Mutating a nanobody against a Lactiplantibacillus PTS EIIA protein

The target was a PTS EIIA type-2 domain-containing protein from Lactiplantibacillus.

Target sequence: MKSKIMKLVLWDSVVTTKKALFDQVATLLQENGVIESPKQAIKLWQQREKMGSTMIDQLLAAPHAQGRSIKRNTVVLVHTCKPIQQWDEHDDAQNFIFCCIQKDISKLDADTITRTLKLAISDNSQHAFQQNAKSQIIKTLDF

Starting nanobody, numbered sequentially along the chain: DVQLVESGGGLVQPGGSLRLSCAASESHIRLYDMAWYRQGPGEQRELVAVINVVDRTKYADSVKGRFTISRDNAKNMVYLLMSNLRPEDTAVYYCNRLGGTPWGQGTQVTVSS

A model of the two together, with the target as the first chain:
Amino acid sequence: MKSKIMKLVLWDSVVTTKKALFDQVATLLQENGVIESPKQAIKLWQQREKMGSTMIDQLLAAPHAQGRSIKRNTVVLVHTCKPIQQWDEHDDAQNFIFCCIQKDISKLDADTITRTLKLAISDNSQHAFQQNAKSQIIKTLDF
Amino acid sequence: DVQLVESGGGLVQPGGSLRLSCAASESHIRLYDMAWYRQGPGEQRELVAVINVVDRTKYADSVKGRFTISRDNAKNMVYLLMSNLRPEDTAVYYCNRLGGTPWGQGTQVTVSS
Repeated sequence: MKSKIMKLVLWDSVVTTKKALFDQVATLLQENGVIESPKQAIKLWQQREKMGSTMIDQLLAAPHAQGRSIKRNTVVLVHTCKPIQQWDEHDDAQNFIFCCIQKDISKLDADTITRTLKLAISDNSQHAFQQNAKSQIIKTLDF
Repeated sequence: DVQLVESGGGLVQPGGSLRLSCAASESHIRLYDMAWYRQGPGEQRELVAVINVVDRTKYADSVKGRFTISRDNAKNMVYLLMSNLRPEDTAVYYCNRLGGTPWGQGTQVTVSS
């Protein structure tokens, strides 16, 4: 059985703050039926961010949250035109893999998300992120 | 909703090694940053090691170079390999998701002659 994770792309976003990006991604998730309201996703991500950094590599963050309000397991690949300064206390981020996770996620879907994140920190992916190579990133992460 | 059971503690001499294990019940720990904490007598619980969702690690300065956190997502296990143990490492060790509750019973590590 193949994974049923929804994959969305938000490339060259012009937002410059964490709050604005959360708003933008949450709106995209609502438009795709993943959540009923942006407030639900933002609350989950804010709660996760309080627990510790979501940076997984230089300029790359993976904001992730799990909750009953998530209607479908979803990964959103995001690139912003300029780095968002101080994504956490000390690090900027410009590339993002937002993960929205259902409470009872299957092993297959959990493995797929984990594999996507590990591919995103590979040397090949980091080179492609540095070059802003959208098509190469989409292909490498199987978006 | 993840239940975590720590094991592998014991009495060791200074310079010795131990491997702690943390068994998770039904949850997929692979989607969480997992951590080991410790609490010495009369002390606050302190963060010792973290392994994030992509298996990158961070350590408290007091254990860096001596301790290694790892995990096996297929078995829902998290490990702490402790080398070159010192009396100051004596504590109850706890496993949890980073920032998570509740706490398990922990596993006692005692480093003494």

All structures and outcomes here were computed predictions, and none was confirmed by experiment.

Round 1 changed the binder from H to R at position 28 and from R to V at position 56, and this variant was predicted to fall far short of the starting design. H28 had rested against target I105, while R56 had made a salt bridge with target D57, a hydrogen bond to the target's I56 backbone and a contact with its I121. The variant could not be placed reliably, so its contacts were unknown.

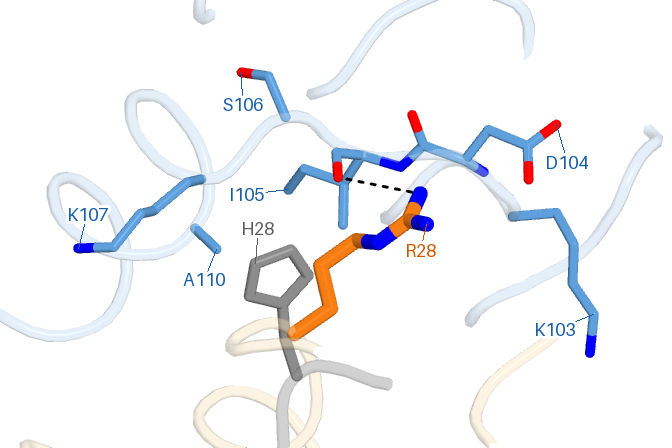
H to R at binder position 28 near target I105, K107 and A110, with the old side chain gray, the new one orange and target residues blue. Only one of the repeated predictions is pictured each time, with dashes for its possible hydrogen bonds; the text counts only contacts that most of the models share.

In round 2, L to P at position 31 with L to Y at position 98 appeared to compromise predicted binding. L31 had nestled among target I101, I105, A110 and I113, whereas proline reached only I101 and I113. L98 had leaned on target M51, which tyrosine only grazed. Either loss of hydrophobic contact could have been responsible.

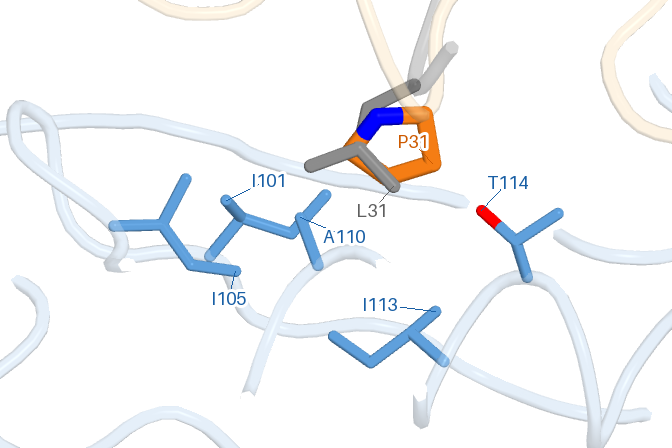
L to P at binder position 31, with target I101, I105, A110 and I113.

Round 3 tried L to Y at position 31 alone, and modelled engagement of the target waned sharply. Tyrosine kept target I101 and I105 and gained a backbone hydrogen bond with target H64, but lost target A110 and I113. Binder Y32 and V53 also lost contacts, suggesting that the large, polar-tipped ring disturbed its neighbours.

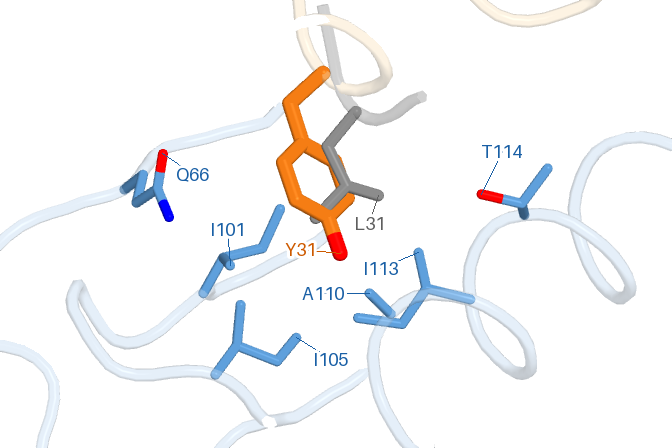
L to Y at binder position 31, with target Q66, I101, I105 and I113.

In round 4, V to G at position 54 with R to W at position 56 was detrimental to predicted binding. V54 had touched target I56, L117, K118 and I121, a patch that glycine scarcely reached. Tryptophan lay against target M55, I56 and D57 without arginine's salt bridge or hydrogen bond. New hydrogen bonds from binder D33 and N52 apparently did not compensate.

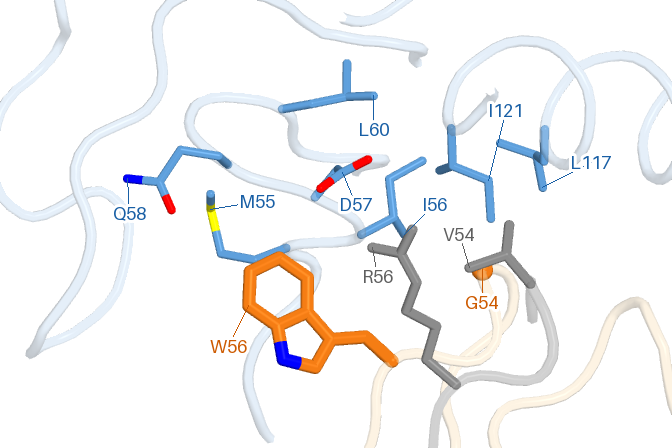
V to G at binder position 54 and R to W at 56, with target I56, D57, L117 and I121.

After round 5's R to L at position 56 and G to Y at position 99, the binder was expected to bind far more loosely. Leucine could not supply arginine's charge to target D57, and tyrosine added bulk where glycine had skimmed target M51. No dependable complex emerged, so the cause remained uncertain.

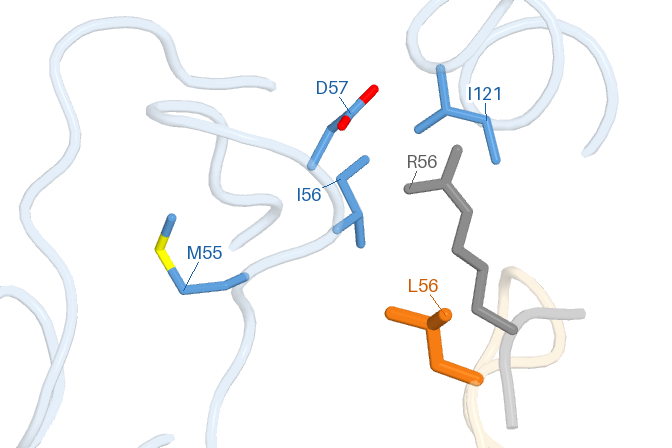
R to L at binder position 56, with target M55, I56, D57 and I121.

With R to Q at position 30 and Y to F at position 32, the round 6 binder was predicted to hold the target more firmly. Glutamine replaced a salt bridge to target D111 with a hydrogen bond and settled against target T114. Phenylalanine, lacking a hydroxyl, gave up the hydrogen bond to target Q66. A shorter, neutral residue at 30 may have suited the target helix, but neither mutation was tested alone. Both entered the working design.

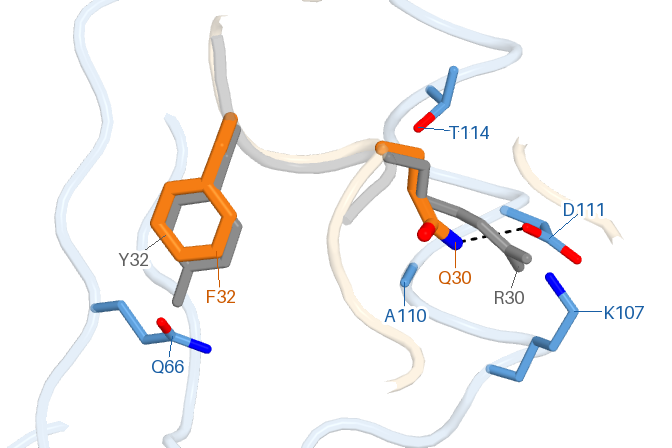
R to Q at binder position 30 and Y to F at 32, with target Q66, D111 and T114.

The round 7 binder, with F to Y at position 32 and D to G at position 55, underperformed the working design in the prediction. Tyrosine regained the hydrogen bond to target Q66, while glycine lost the salt bridge to target K118 and found no lasting contact. Losing that charge pair was a plausible cost, though the reversion at 32 may have contributed.

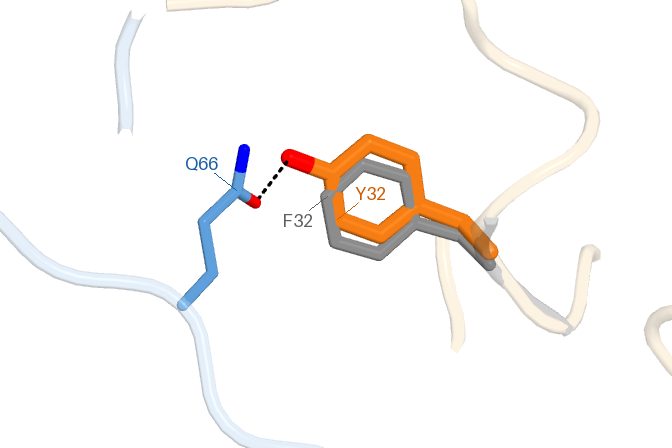
F to Y at binder position 32, with target Q66.

In round 8, V to I at position 53 appeared to boost predicted binding. Valine had contacted target L117, and isoleucine, one carbon larger, also reached target H64. Binder Q30 gained hydrogen bonds to the target's K107, T114 and A110 backbone, so filling a small gap may have seated the neighbouring loop better. I53 was carried forward.

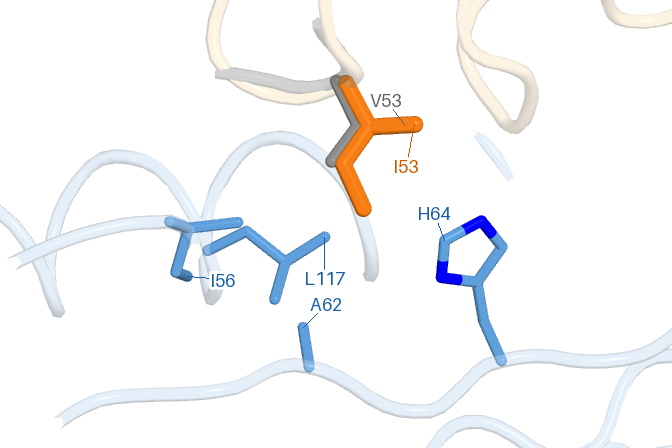
V to I at binder position 53, with target H64 and L117.

Round 9 combined F to Y at position 32 with D to V at position 55, and computed engagement fell steeply. The hydrogen bond to target Q66 returned, but valine merely brushed target K118, where aspartate had formed a salt bridge. Binder H28 and N73 also lost contact with target K107. As in round 7, the restored hydrogen bond seemed a poor trade for the charge pair.

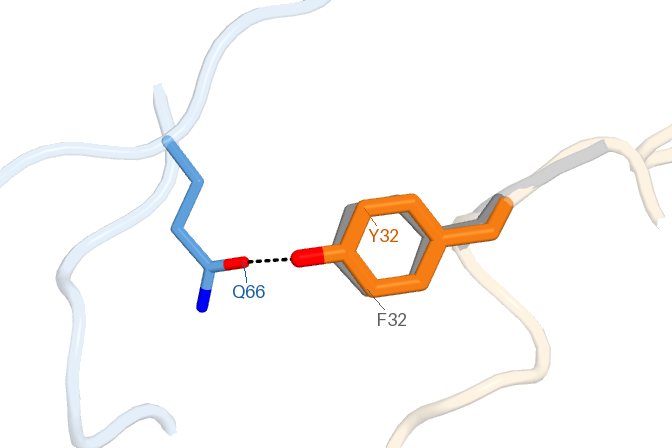
F to Y at binder position 32, beside target Q66.

In round 10, V to M at position 54 was highly detrimental to modelled binding. Methionine touched target I56, L117 and I121 just as valine had. However, binder R56 lost its salt bridge to target D57, and binder Q30 and N73 lost hydrogen bonds to target K107. The longer side chain probably displaced its surroundings without gaining anything itself.

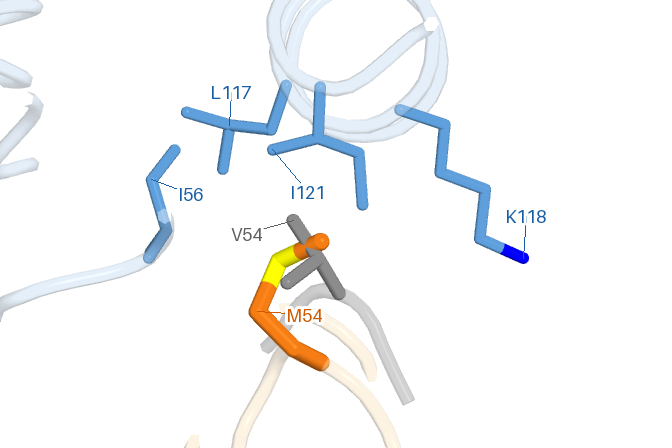
V to M at binder position 54, with target I56, L117, K118 and I121.

After L to A at position 31 in round 11, the binder was predicted to bind much more loosely. Of leucine's partners, alanine kept only target A110, and binder H28 and Q30 lost hydrogen bonds nearby. A methyl group was presumably too short to reach the target's isoleucines and anchor the loop.

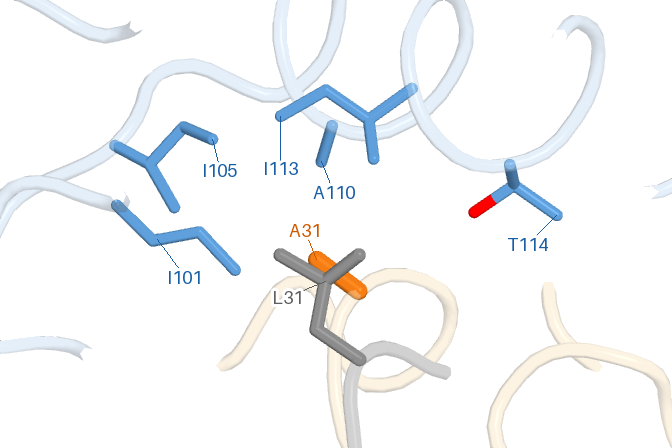
L to A at binder position 31, with target I101, I105, A110 and I113.

With L to R at position 31 and I to V at position 53, the round 12 binder was modelled as holding the target far less firmly. Arginine formed a salt bridge with target D111, but left the isoleucines and came close to the like charge of target K107. Valine gave up target H64 and undid round 8's gain, so both mutations probably contributed.

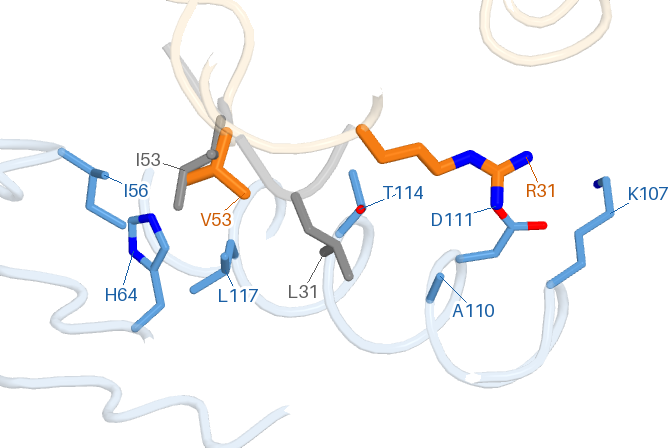
L to R at binder position 31 and I to V at 53, with target H64, K107, D111 and L117.

The round 13 binder, with L to F at position 31 and V to I at position 54, was predicted to trail the working design. Phenylalanine kept most of leucine's partners but lost target I105, while isoleucine added target K118. Binder H28 and Q30 lost contacts with target K107, suggesting that extra bulk at one or both sites unsettled the fit.

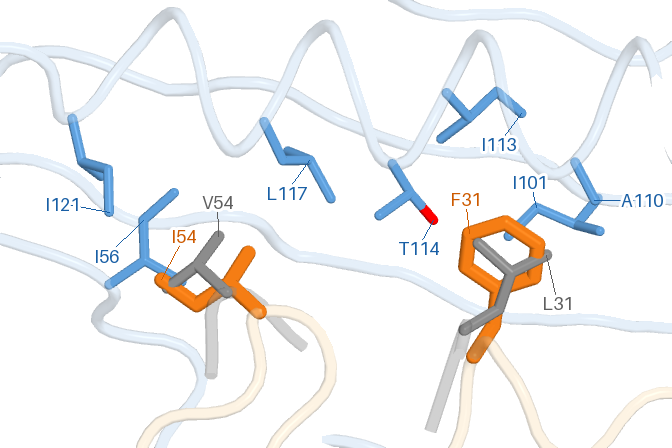
L to F at binder position 31 and V to I at 54, with target I56, I101, I113 and L117.

In round 14, H to Y at position 28 with G to H at position 100 appeared to strengthen computed binding. Tyrosine lay against target I105, K107 and A110, giving up histidine's contact with target S106 and its hydrogen bond to the target's I105 backbone. H100 reached target M51, whereas glycine had made no stable contact. That added surface may have helped, but the credit could not be divided. Both mutations were kept.

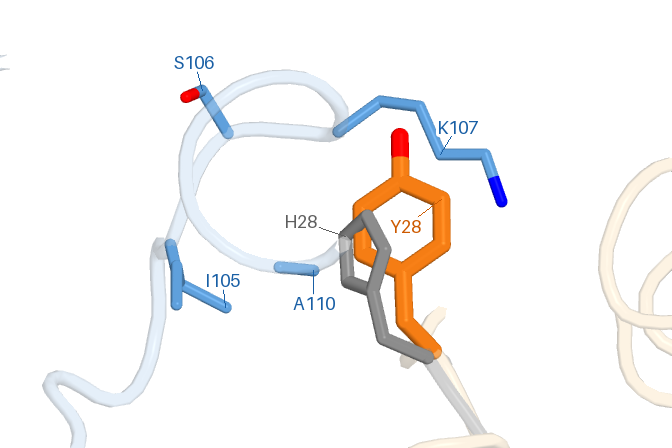
H to Y at binder position 28, with target I105, S106, K107 and A110.

Round 15 paired V to W at position 54 with R to K at position 56, and predicted engagement dropped greatly. The model found no trustworthy arrangement to inspect. Tryptophan was plausibly too large for valine's place among target I56, L117 and I121, and lysine, though positive, may not have reproduced arginine's bonds to target I56 and D57.

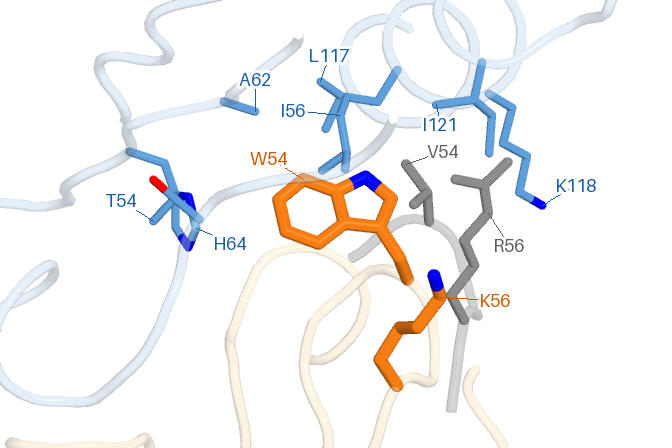
V to W at binder position 54 and R to K at 56, with target I56, L117, K118 and I121.

In round 16, L to K at position 31 with V to I at position 54 was very harmful to expected binding. Lysine made no persistent contact, isoleucine lost target I121, and the binder shifted, breaking contacts made by its Y28 and Q30. As in round 12, a charged residue seemed ill suited to leucine's hydrophobic site, though it was not tested alone.

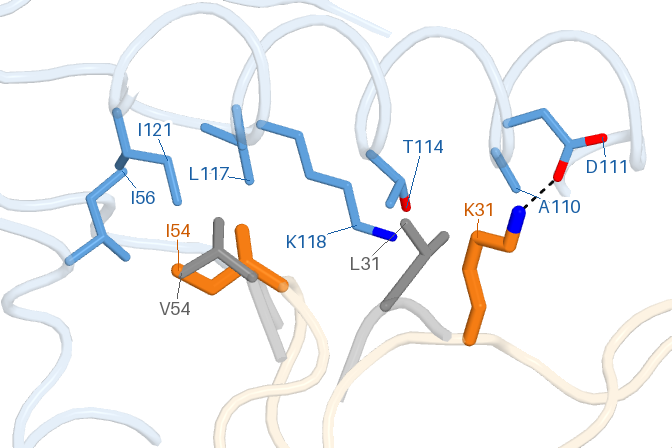
L to K at binder position 31 and V to I at 54, with target I56, A110, L117 and I121.

The best design was that of round 14, predicted to bind far better than the start. It carried Y28, Q30, F32, I53 and H100.

Final sequence: DVQLVESGGGLVQPGGSLRLSCAASESYIQLFDMAWYRQGPGEQRELVAVINIVDRTKYADSVKGRFTISRDNAKNMVYLLMSNLRPEDTAVYYCNRLGHTPWGQGTQVTVSS

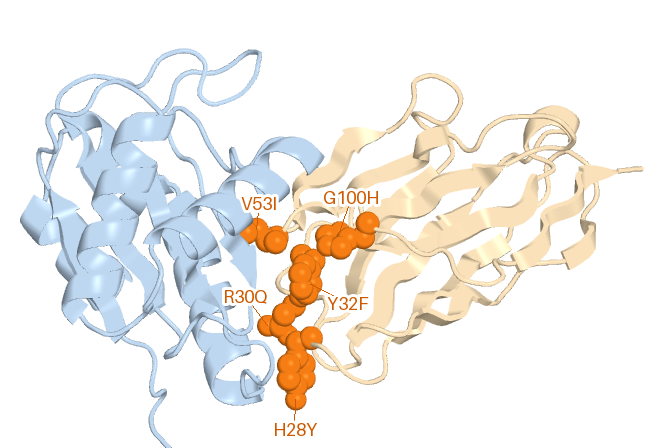
The whole final complex, with the target pale blue, the binder pale orange and side chains that differ from the start as orange spheres.

Against this target, the predictions favored closely sized aliphatic side chains at the core of the interface: binder L31 among target I101, I105, A110 and I113, binder I53 against target H64 and L117, and binder V54 against target I56, L117 and I121. Around them, the favored design kept salt bridges from binder D33, D55 and R56 to target R48, K118 and D57 respectively, although D33 was never varied. Hydrogen-bonding Q30 was favored together with F32, and aromatic Y28 together with H100, which joined binder L98 on target M51.

The predictions argued against smaller, aromatic or positively charged replacements for binder L31, and against glycine or anything larger than valine at position 54. Every variant that replaced binder D55 or R56 also fared worse, though always alongside another mutation.